Mutating a minibinder against a DUF5615 family PIN-like protein

The target is a DUF5615 family PIN-like protein from Phenylobacterium sp.

Target sequence: MRFLVDESCSRAIADALAGAGHDLLVTSATMPGASDRELADLAVDQDRIVVSENFDFGELAVRDRVPIPGVILLQVASPRMAERVARLLAALDNLGDGTRDYLTIVEQSRIRRRRLR

Starting binder sequence: SEEEDREIFREKKEELKRLEKEIKDPEDKKYLEEALKIIEKLEKLEVTPEEMKKLAKILIKIAEGAKDPKFKEFVYDLWADVFLIRLEREAAAQ

The two are predicted to dock like this:
Amino acid sequence: MRFLVDESCSRAIADALAGAGHDLLVTSATMPGASDRELADLAVDQDRIVVSENFDFGELAVRDRVPIPGVILLQVASPRMAERVARLLAALDNLGDGTRDYLTIVEQSRIRRRRLR
Amino acid sequence: SEEEDREIFREKKEELKRLEKEIKDPEDKKYLEEALKIIEKLEKLEVTPEEMKKLAKILIKIAEGAKDPKFKEFVYDLWADVFLIRLEREAAAQ
């Protein structure tokens, strides 16, 4: 899948997604200082699903109706990065292309999904 | 809809009351009472989106301070309900 991973995500998240074979744009390395709106517009332009811990992308997609291809927000309660990584990878293995056109919130024990369009 | 939103918060209130029976830590009991008051405000739907943002900030502080893992997860899940409901109302008001 094609993702945009913003600076709110740890390197471990980006590395895990890349190791699973996904096509990543990691914006912390390529676009330091870009606003959330600029990153959302880039995700639209490049047809990338946003992966972030920054819930402002949910506001952009839902309230502001920016046509982001999909938004995955991470809110895993575990303090251990390995568990957060495993949770994200399990969610993607379960949902796959089902994350397109959705706001998906990945929690410790629950996945929330809301259709964007 | 407002009816669906009220039901969400009513169910959260009932879930929190059940969870209360399992909470032993005194600080978590205090946080739980605070969360219950927040849910009761939200259930009435008399709060503005701005007020919902303020309540959500309190919920994050509760979630970060909570020690019981089930209670911590509950508060994050409640926060996500508040977040989504607020966004739906803001979008509808446009």
């Amino acid at each position: 899948m094609r993702f945009l991973v913003d600076e709110s995500c740890s390197r471990a998240i980006a590395d895990a997604l890349a190791g699973a074979g996904h096509d990543l744009l990691v914006t912390s390395a390529t676009m330091p200082g870009a606003s959330d709106r600029e990153l959302a517009d880039l995700a639209v332009d490049q047809d990338r699903i946003v992966v972030s811990e920054n819930f402002d992308f949910g506001e952009l997609a839902v309230r502001d109706r920016v046509p982001i291809p999909g938004v995955i927000l991470l809110q895993v309660a575990s303090p251990r990065m390995a568990e957060r990584v495993a949770r994200l990878l399990a969610a993607l293995d379960n949902l796959g292309d089902g994350t397109r056109d959705y706001l998906t919130i990945v929690e410790q024990s629950r996945i929330r999904r809301r259709r964007l369009r | 809809s407002e009816e669906e939103d009220r039901e969400i918060f009513r169910e959260k209130k009932e879930e929190l009351k059940r969870l209360e029976k399992e909470i032993k830590d005194p600080e978590d009991k205090k946080y739980l009472e605070e969360a219950l008051k927040i849910i009761e405000k939200l259930e009435k739907l008399e709060v503005t989106p701005e007020e919902m943002k303020k309540l959500a900030k309190i919920l994050i502080k509760i979630a970060e301070g909570a020690k019981d893992p089930k209670f911590k997860e509950f508060v994050y899940d409640l926060w996500a309900d508040v977040f989504l409901i607020r966004l739906e109302r803001e979008a509808a008001a446009q």

All structures and binding effects described here are predictions, and none has been measured.

Design 1. Lys12Trp + Ile60Asn + Trp79Ile comes out far behind the starting binder in the prediction. In the starting binder, Lys12 in helix 1 sits near the target's like-charged Arg110 and Arg112, Ile60 in helix 3 has no steady target contact, and Trp79 in helix 4 rests against the target's Phe55 and Gln75. The mutant cannot be placed reliably on the target, so no single mutation can be blamed.

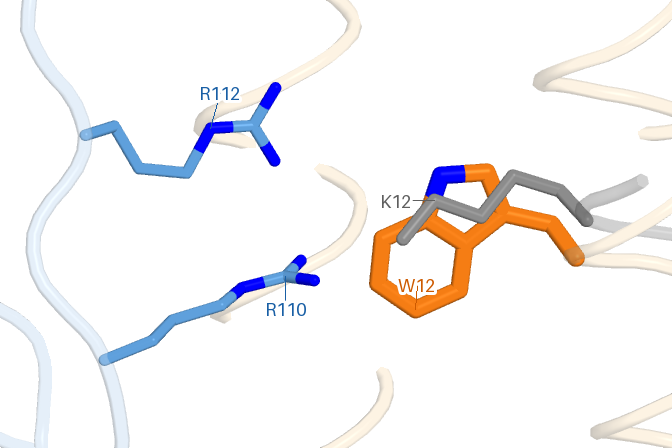
Lys12Trp near target Arg110 and Arg112, with the old side chain in gray, the new one in orange and target residues in blue. Each close-up shows one of several predicted models, with close polar atoms joined by dashes; the text follows the consensus of the predictions, so the two can differ.

Design 2. Tyr76Lys is predicted to bind far worse than the starting binder. The tyrosine, in helix 4, lies against the target's Gln75 and Ala77, whereas lysine only grazes these and Glu107. Binder Glu73 also loses its hydrogen bond to the backbone of target Ser109. A thin, charged chain is probably a poor substitute for the ring's broad surface.

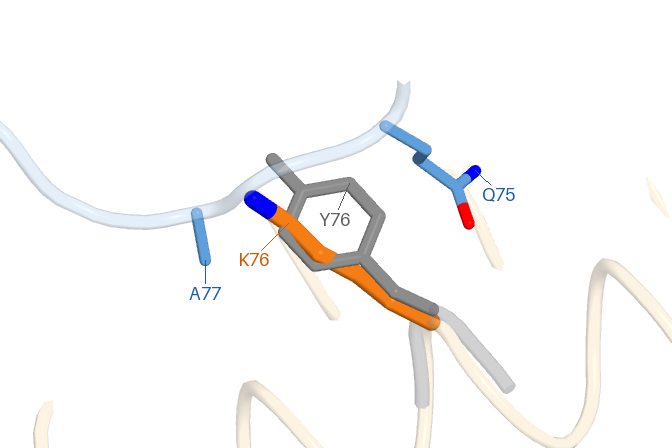
Tyr76Lys beside target Gln75 and Ala77.

Design 3. For Asp77Tyr + Trp79Leu, the predicted effect is strongly negative. Binder Asp77, in helix 4, forms salt bridges with target Arg110 and Arg112, although it lies near the like-charged Glu107. Tyrosine removes that charge and adds bulk, while leucine shrinks the side chain facing target Phe55. No dependable complex emerges to separate these effects.

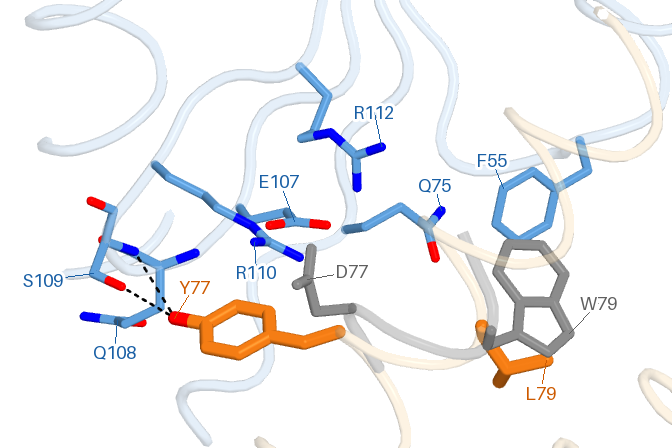
Asp77Tyr + Trp79Leu with target Phe55, Gln75, Glu107, Arg110 and Arg112.

Design 4. Ile60Thr + Leu87Arg falls far behind in the prediction. Binder Leu87, in helix 4, nestles against Glu59 and Val62 on a target helix. Arginine brings a long, charged chain to this partly nonpolar spot, and threonine might weaken the binder's own fold. Both ideas are tentative, since the mutant's placement is uncertain.

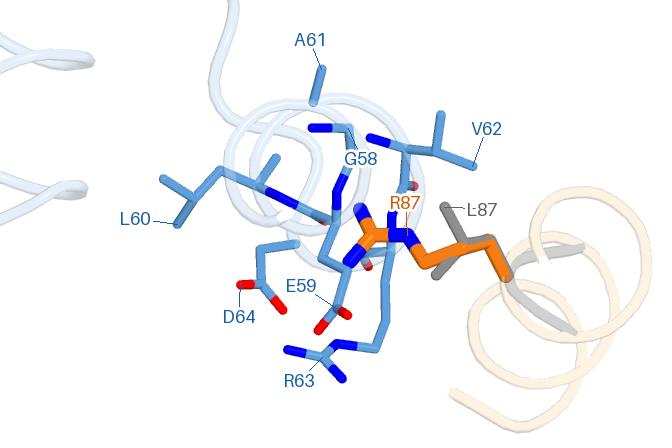
Leu87Arg, laid onto the earlier design's pose, near target Glu59, Val62 and Arg63.

Design 5. Glu88Val is predicted to bind worse. The binder's glutamate, in helix 4, forms a salt bridge with Arg114 on a target strand. Valine still touches that arginine but cannot pair with its charge, which likely explains the setback.

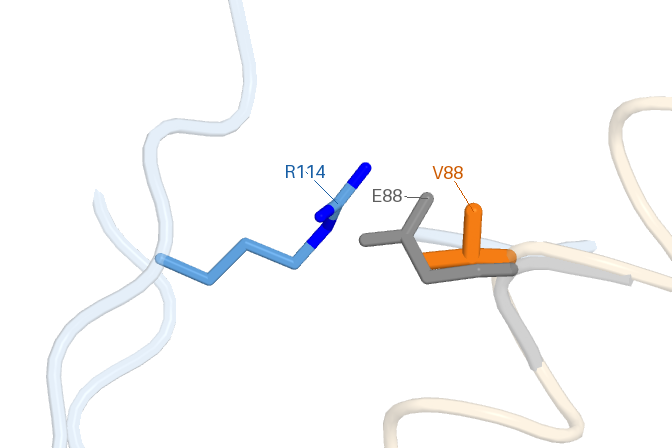
Glu88Val beside target Arg114.

Design 6. Glu90Ala has a large negative predicted effect. Binder Glu90, late in helix 4, both lies along target Arg63 and forms a salt bridge with it. Alanine has neither the reach nor the charge, and the model no longer settles on a binding position. This single mutation suggests that contact with Arg63 matters.

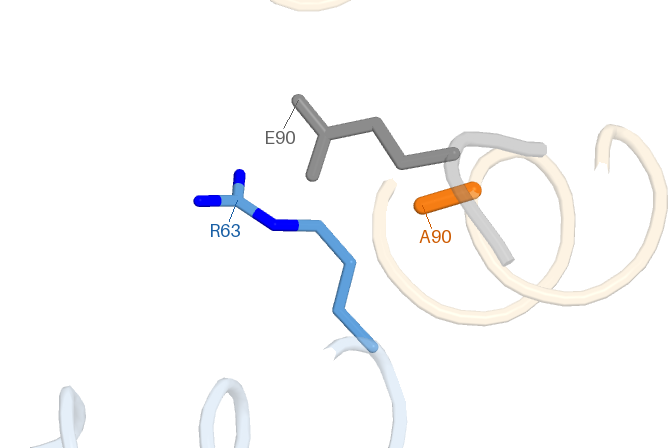
Glu90Ala beside target Arg63.

Design 7. With Glu73Asn + Glu90Gln + Gln94Tyr, the binder is predicted to bind far worse. Its Glu73 touches Gln108 and hydrogen-bonds to Ser109 in a target loop, while its terminal Gln94 only brushes target Arg65. The mutations shorten the side chain at 73, remove the charge facing target Arg63 and enlarge the last residue. Without a trustworthy complex, their shares are unknown.

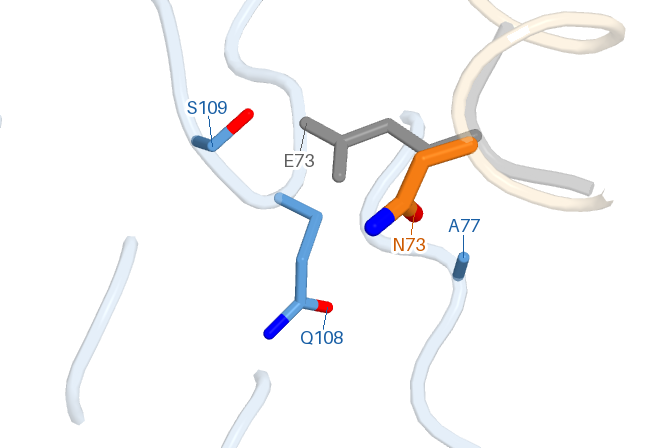
Glu73Asn near target Ala77, Gln108 and Ser109.

Design 8. Glu88Trp + Glu90Asn also ends far behind in the prediction, with no reliable placement. Neutral side chains replace the binder glutamates that pair with target Arg114 and Arg63. The result agrees with designs 5 and 6, although the bulk of tryptophan could add to the cost.

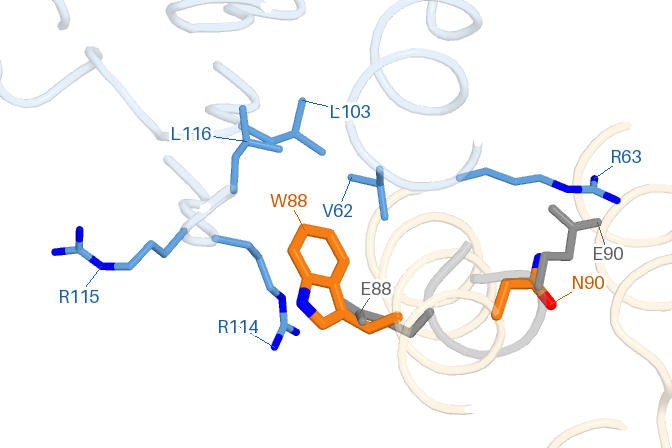
Glu88Trp + Glu90Asn near target Val62, Arg63, Leu103 and Arg114.

Design 9. The predicted effect of Phe83Leu + Leu84Met + Leu87Tyr is strongly negative. In the starting binder, these helix 4 residues form a nonpolar patch: Phe83 meets target Phe55 and Glu59, Leu84 meets Ile105, and Leu87 meets Glu59 and Val62. The replacements are largely hydrophobic too, yet no convincing complex forms, so shape probably matters here. The starting binder remains the best design so far.

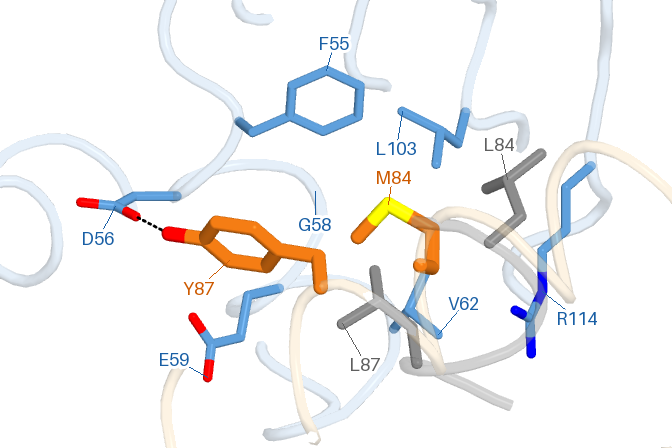
Leu84Met + Leu87Tyr near target Phe55, Glu59, Val62 and Leu103.

Design 10. Trp79Met comes out ahead in the prediction and becomes the best design so far. Methionine keeps the contact with target Phe55 and gives up the one with Gln75. Elsewhere, binder Lys53 gains a salt bridge to target Glu59, and binder Lys72 and Ala80 reach target Ala77 and Ile105, respectively. Some contacts disappear, including the salt bridge from binder Glu88. A smaller side chain may let the helix settle more comfortably overall.

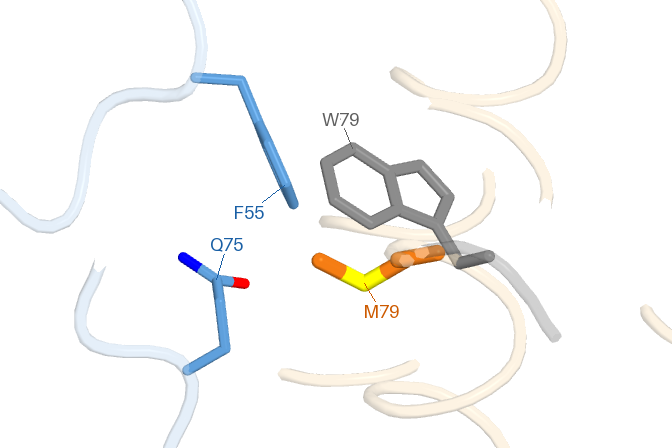
Trp79Met beside target Phe55 and Gln75.

Design 11. Pro26Glu + Pro69Glu + Asp77Ser is predicted to bind better, and all three mutations are carried forward. Binder position 26, in helix 2, has no steady target contact before or after. Glu69, in helix 4, makes contacts that the proline lacked, touching target Pro79 and forming a salt bridge with Arg80. Binder Ser77 gives up the aspartate's salt bridges but hydrogen-bonds to target Arg112 and puts no negative charge beside Glu107. The new charge pair or the relieved repulsion could each contribute.

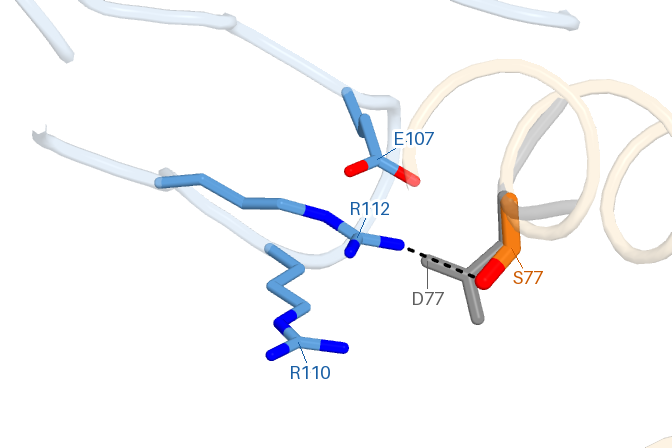
Asp77Ser near target Glu107, Arg110 and Arg112.

Design 12. Tyr76Met + Met79Gln + Glu90Tyr comes out about level in the prediction and is not kept. Binder Met76 covers target Gln75, Val76 and Ala77, and binder Gln79 still meets Phe55. Tyr90 loses the salt bridge but lies against target Glu59 and Arg63, while binder Gln94 gains hydrogen bonds to Arg65 and the Val62 backbone. Preserved surface contact may make up for the lost charge, or gains and losses may cancel.

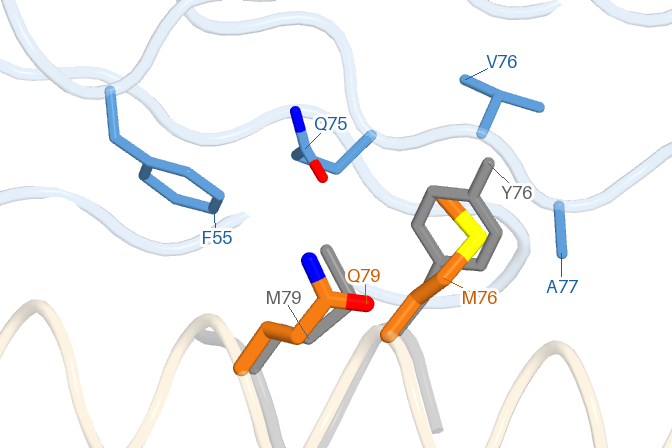
Tyr76Met + Met79Gln near target Phe55, Gln75, Val76 and Ala77.

Design 13. Ala66Val + Ala91Val has a positive predicted effect and becomes the best design so far. Neither binder alanine has a steady target contact in design 11, and Val66, in a loop, has none either. Val91, in helix 4, lightly touches target Val62, Arg65 and Arg114, and binder Gln94 gains a hydrogen bond to Arg65. These modest changes do not clearly explain the gain or show which valine provides it.

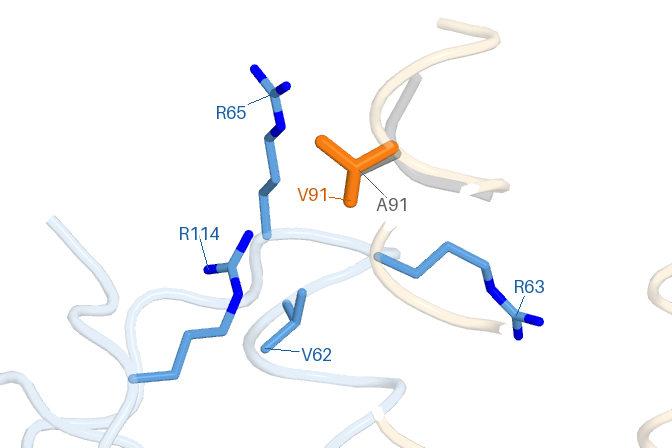
Ala91Val near target Val62, Arg63, Arg65 and Arg114.

Design 14. Leu87Val + Glu90Arg is predicted to bind far worse than design 13. The shorter Val87 still touches target Val62 but no longer reaches Glu59. Binder Arg90 makes no steady contact where glutamate paired with target Arg63, plausibly because the positive charges repel. Either loss could be responsible.

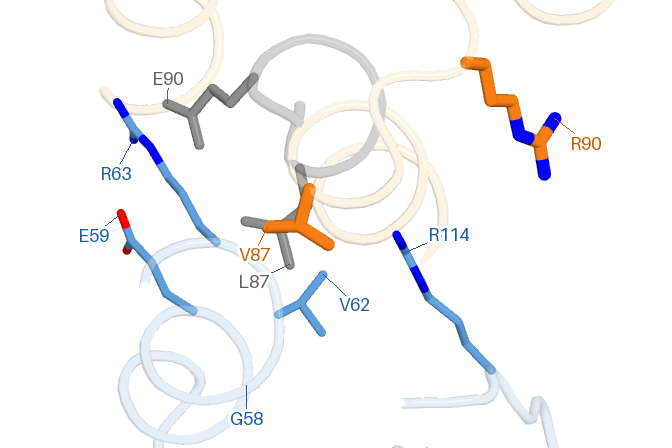
Leu87Val + Glu90Arg near target Glu59, Val62 and Arg63.

Design 15. Leu87Asp comes out far behind in the prediction. It replaces the binder leucine that covers target Glu59 and Val62, and the complex can no longer be modelled with confidence. Aspartate probably suits neither partner, since it repels the glutamate and offers the valine little nonpolar surface.

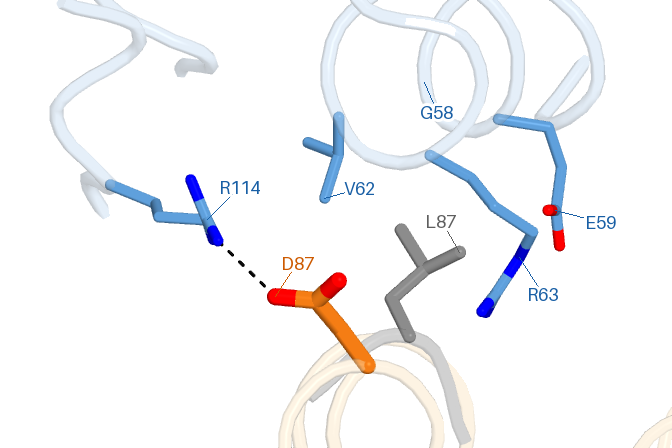
Leu87Asp near target Glu59, Val62 and Arg63.

Design 16. For Glu69Ser + Glu73Asp + Leu84Phe, the predicted effect is large and negative. Binder Ser69 loses the contacts with target Pro79 and Arg80, and the shorter Asp73 loses the hydrogen bond to Ser109. Phe84 adds target Leu103 and Arg114 to the leucine's partners, Ile105 and Arg112, but binder Ala80 and Phe83 lose touch with target Ile105 and Leu73, respectively. Lost polar contacts and crowding by the ring are both plausible causes.

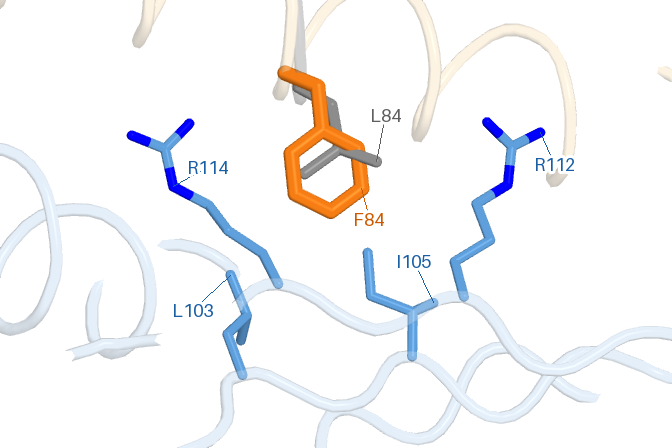
Leu84Phe among target Leu103, Ile105, Arg112 and Arg114.

Design 17. Tyr76His + Leu84Phe is likewise predicted to bind far worse. Binder His76 hydrogen-bonds to target Gln75 and touches Ala77, but no longer covers Val76. Phe84 again spreads across the target's strands, and binder Ser77 shifts its hydrogen bonds from target Arg112 to Arg110. Sharing Phe84 with design 16 casts suspicion on that ring, though it is never tested alone.

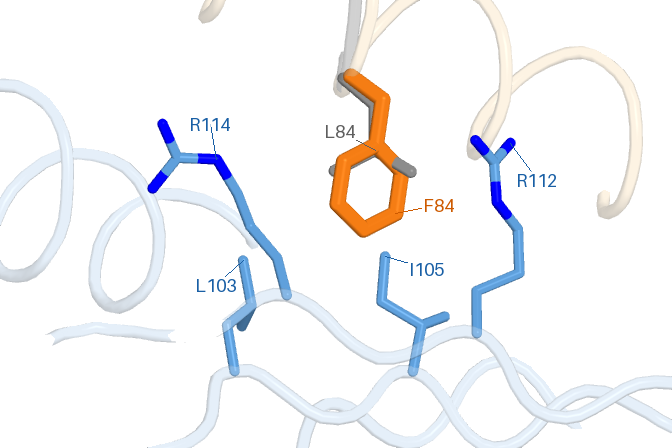
Leu84Phe with target Leu103, Ile105, Arg112 and Arg114.

Design 18. Met79Ile leaves predicted binding about the same, so methionine stays. Isoleucine rests against target Phe55 just as methionine does. Its harmlessness here hints that the other mutations caused the drop in design 1, although the surrounding sequence differs.

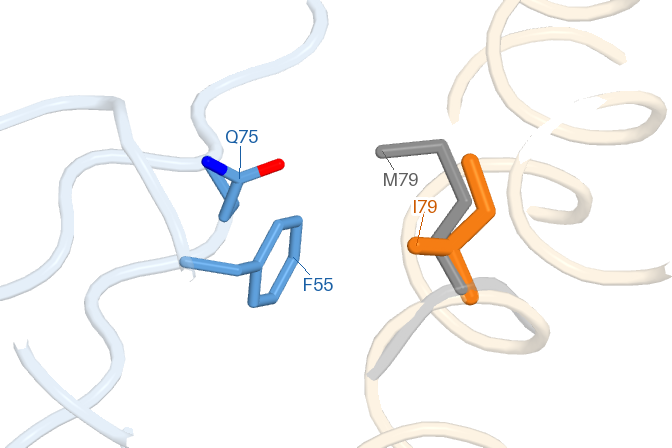
Met79Ile beside target Phe55 and Gln75.

Design 19. Asp81Asn comes out behind in the prediction and is not kept. The binder's aspartate, in helix 4, forms a salt bridge with target Arg112, which asparagine reduces to a hydrogen bond. Because the side chains are nearly the same size, the lost charge is the likely cause.

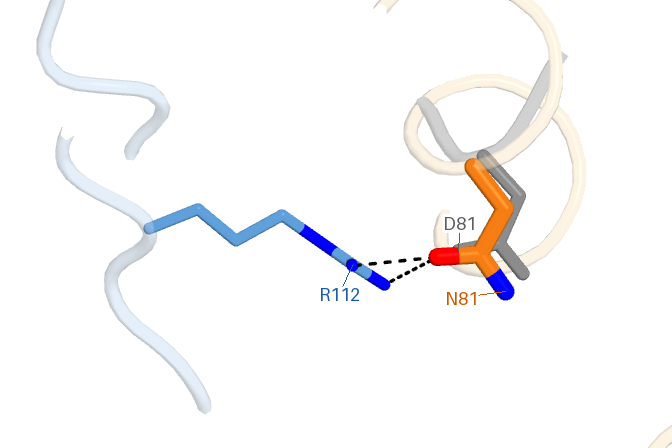
Asp81Asn beside target Arg112.

Design 13 is the best overall and is predicted to bind far better than the starting binder, with a confidently modelled interface. It carries Pro26Glu + Ala66Val + Pro69Glu + Asp77Ser + Trp79Met + Ala91Val.

Final binder sequence: SEEEDREIFREKKEELKRLEKEIKDEEDKKYLEEALKIIEKLEKLEVTPEEMKKLAKILIKIAEGVKDEKFKEFVYSLMADVFLIRLEREVAAQ

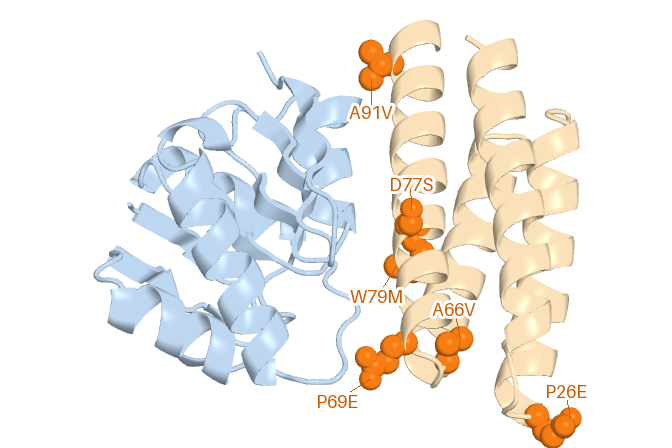
The final complex, with the target in pale blue, the binder in pale orange and side chains that differ from the start as orange spheres.

The predictions favor a binder whose helix 4 presents a well-fitted nonpolar face. Binder Phe83 covers target Phe55, Gly58, Leu73 and Ile105, Ala80 and Leu84 meet Ile105 and Arg112, and Leu87 covers Glu59 and Val62. Binder position 79 does better with a medium-sized side chain, such as methionine or isoleucine, than with tryptophan. Position 76 favors broad contact with target Gln75, Val76 and Ala77, from tyrosine or possibly methionine.

Around that face, the predictions favor acidic residues opposite the target's arginines: binder Asp81 with Arg112, Glu88 with Arg114, Glu90 with Arg63 and, on less direct evidence, Glu69 with Arg80. Binder Glu73 supplies a hydrogen bond to target Ser109. Charge is not needed everywhere, since the best design has serine at 77, near target Glu107, and tyrosine at 90 is tolerated in one combination.

The clearest things to avoid in the binder, according to the predictions, are lysine at 76, aspartate at 87, alanine at 90, valine at 88 and asparagine at 81. Phenylalanine at 84 and arginine at 87 or 90 also look unfavorable, but appear only alongside other mutations.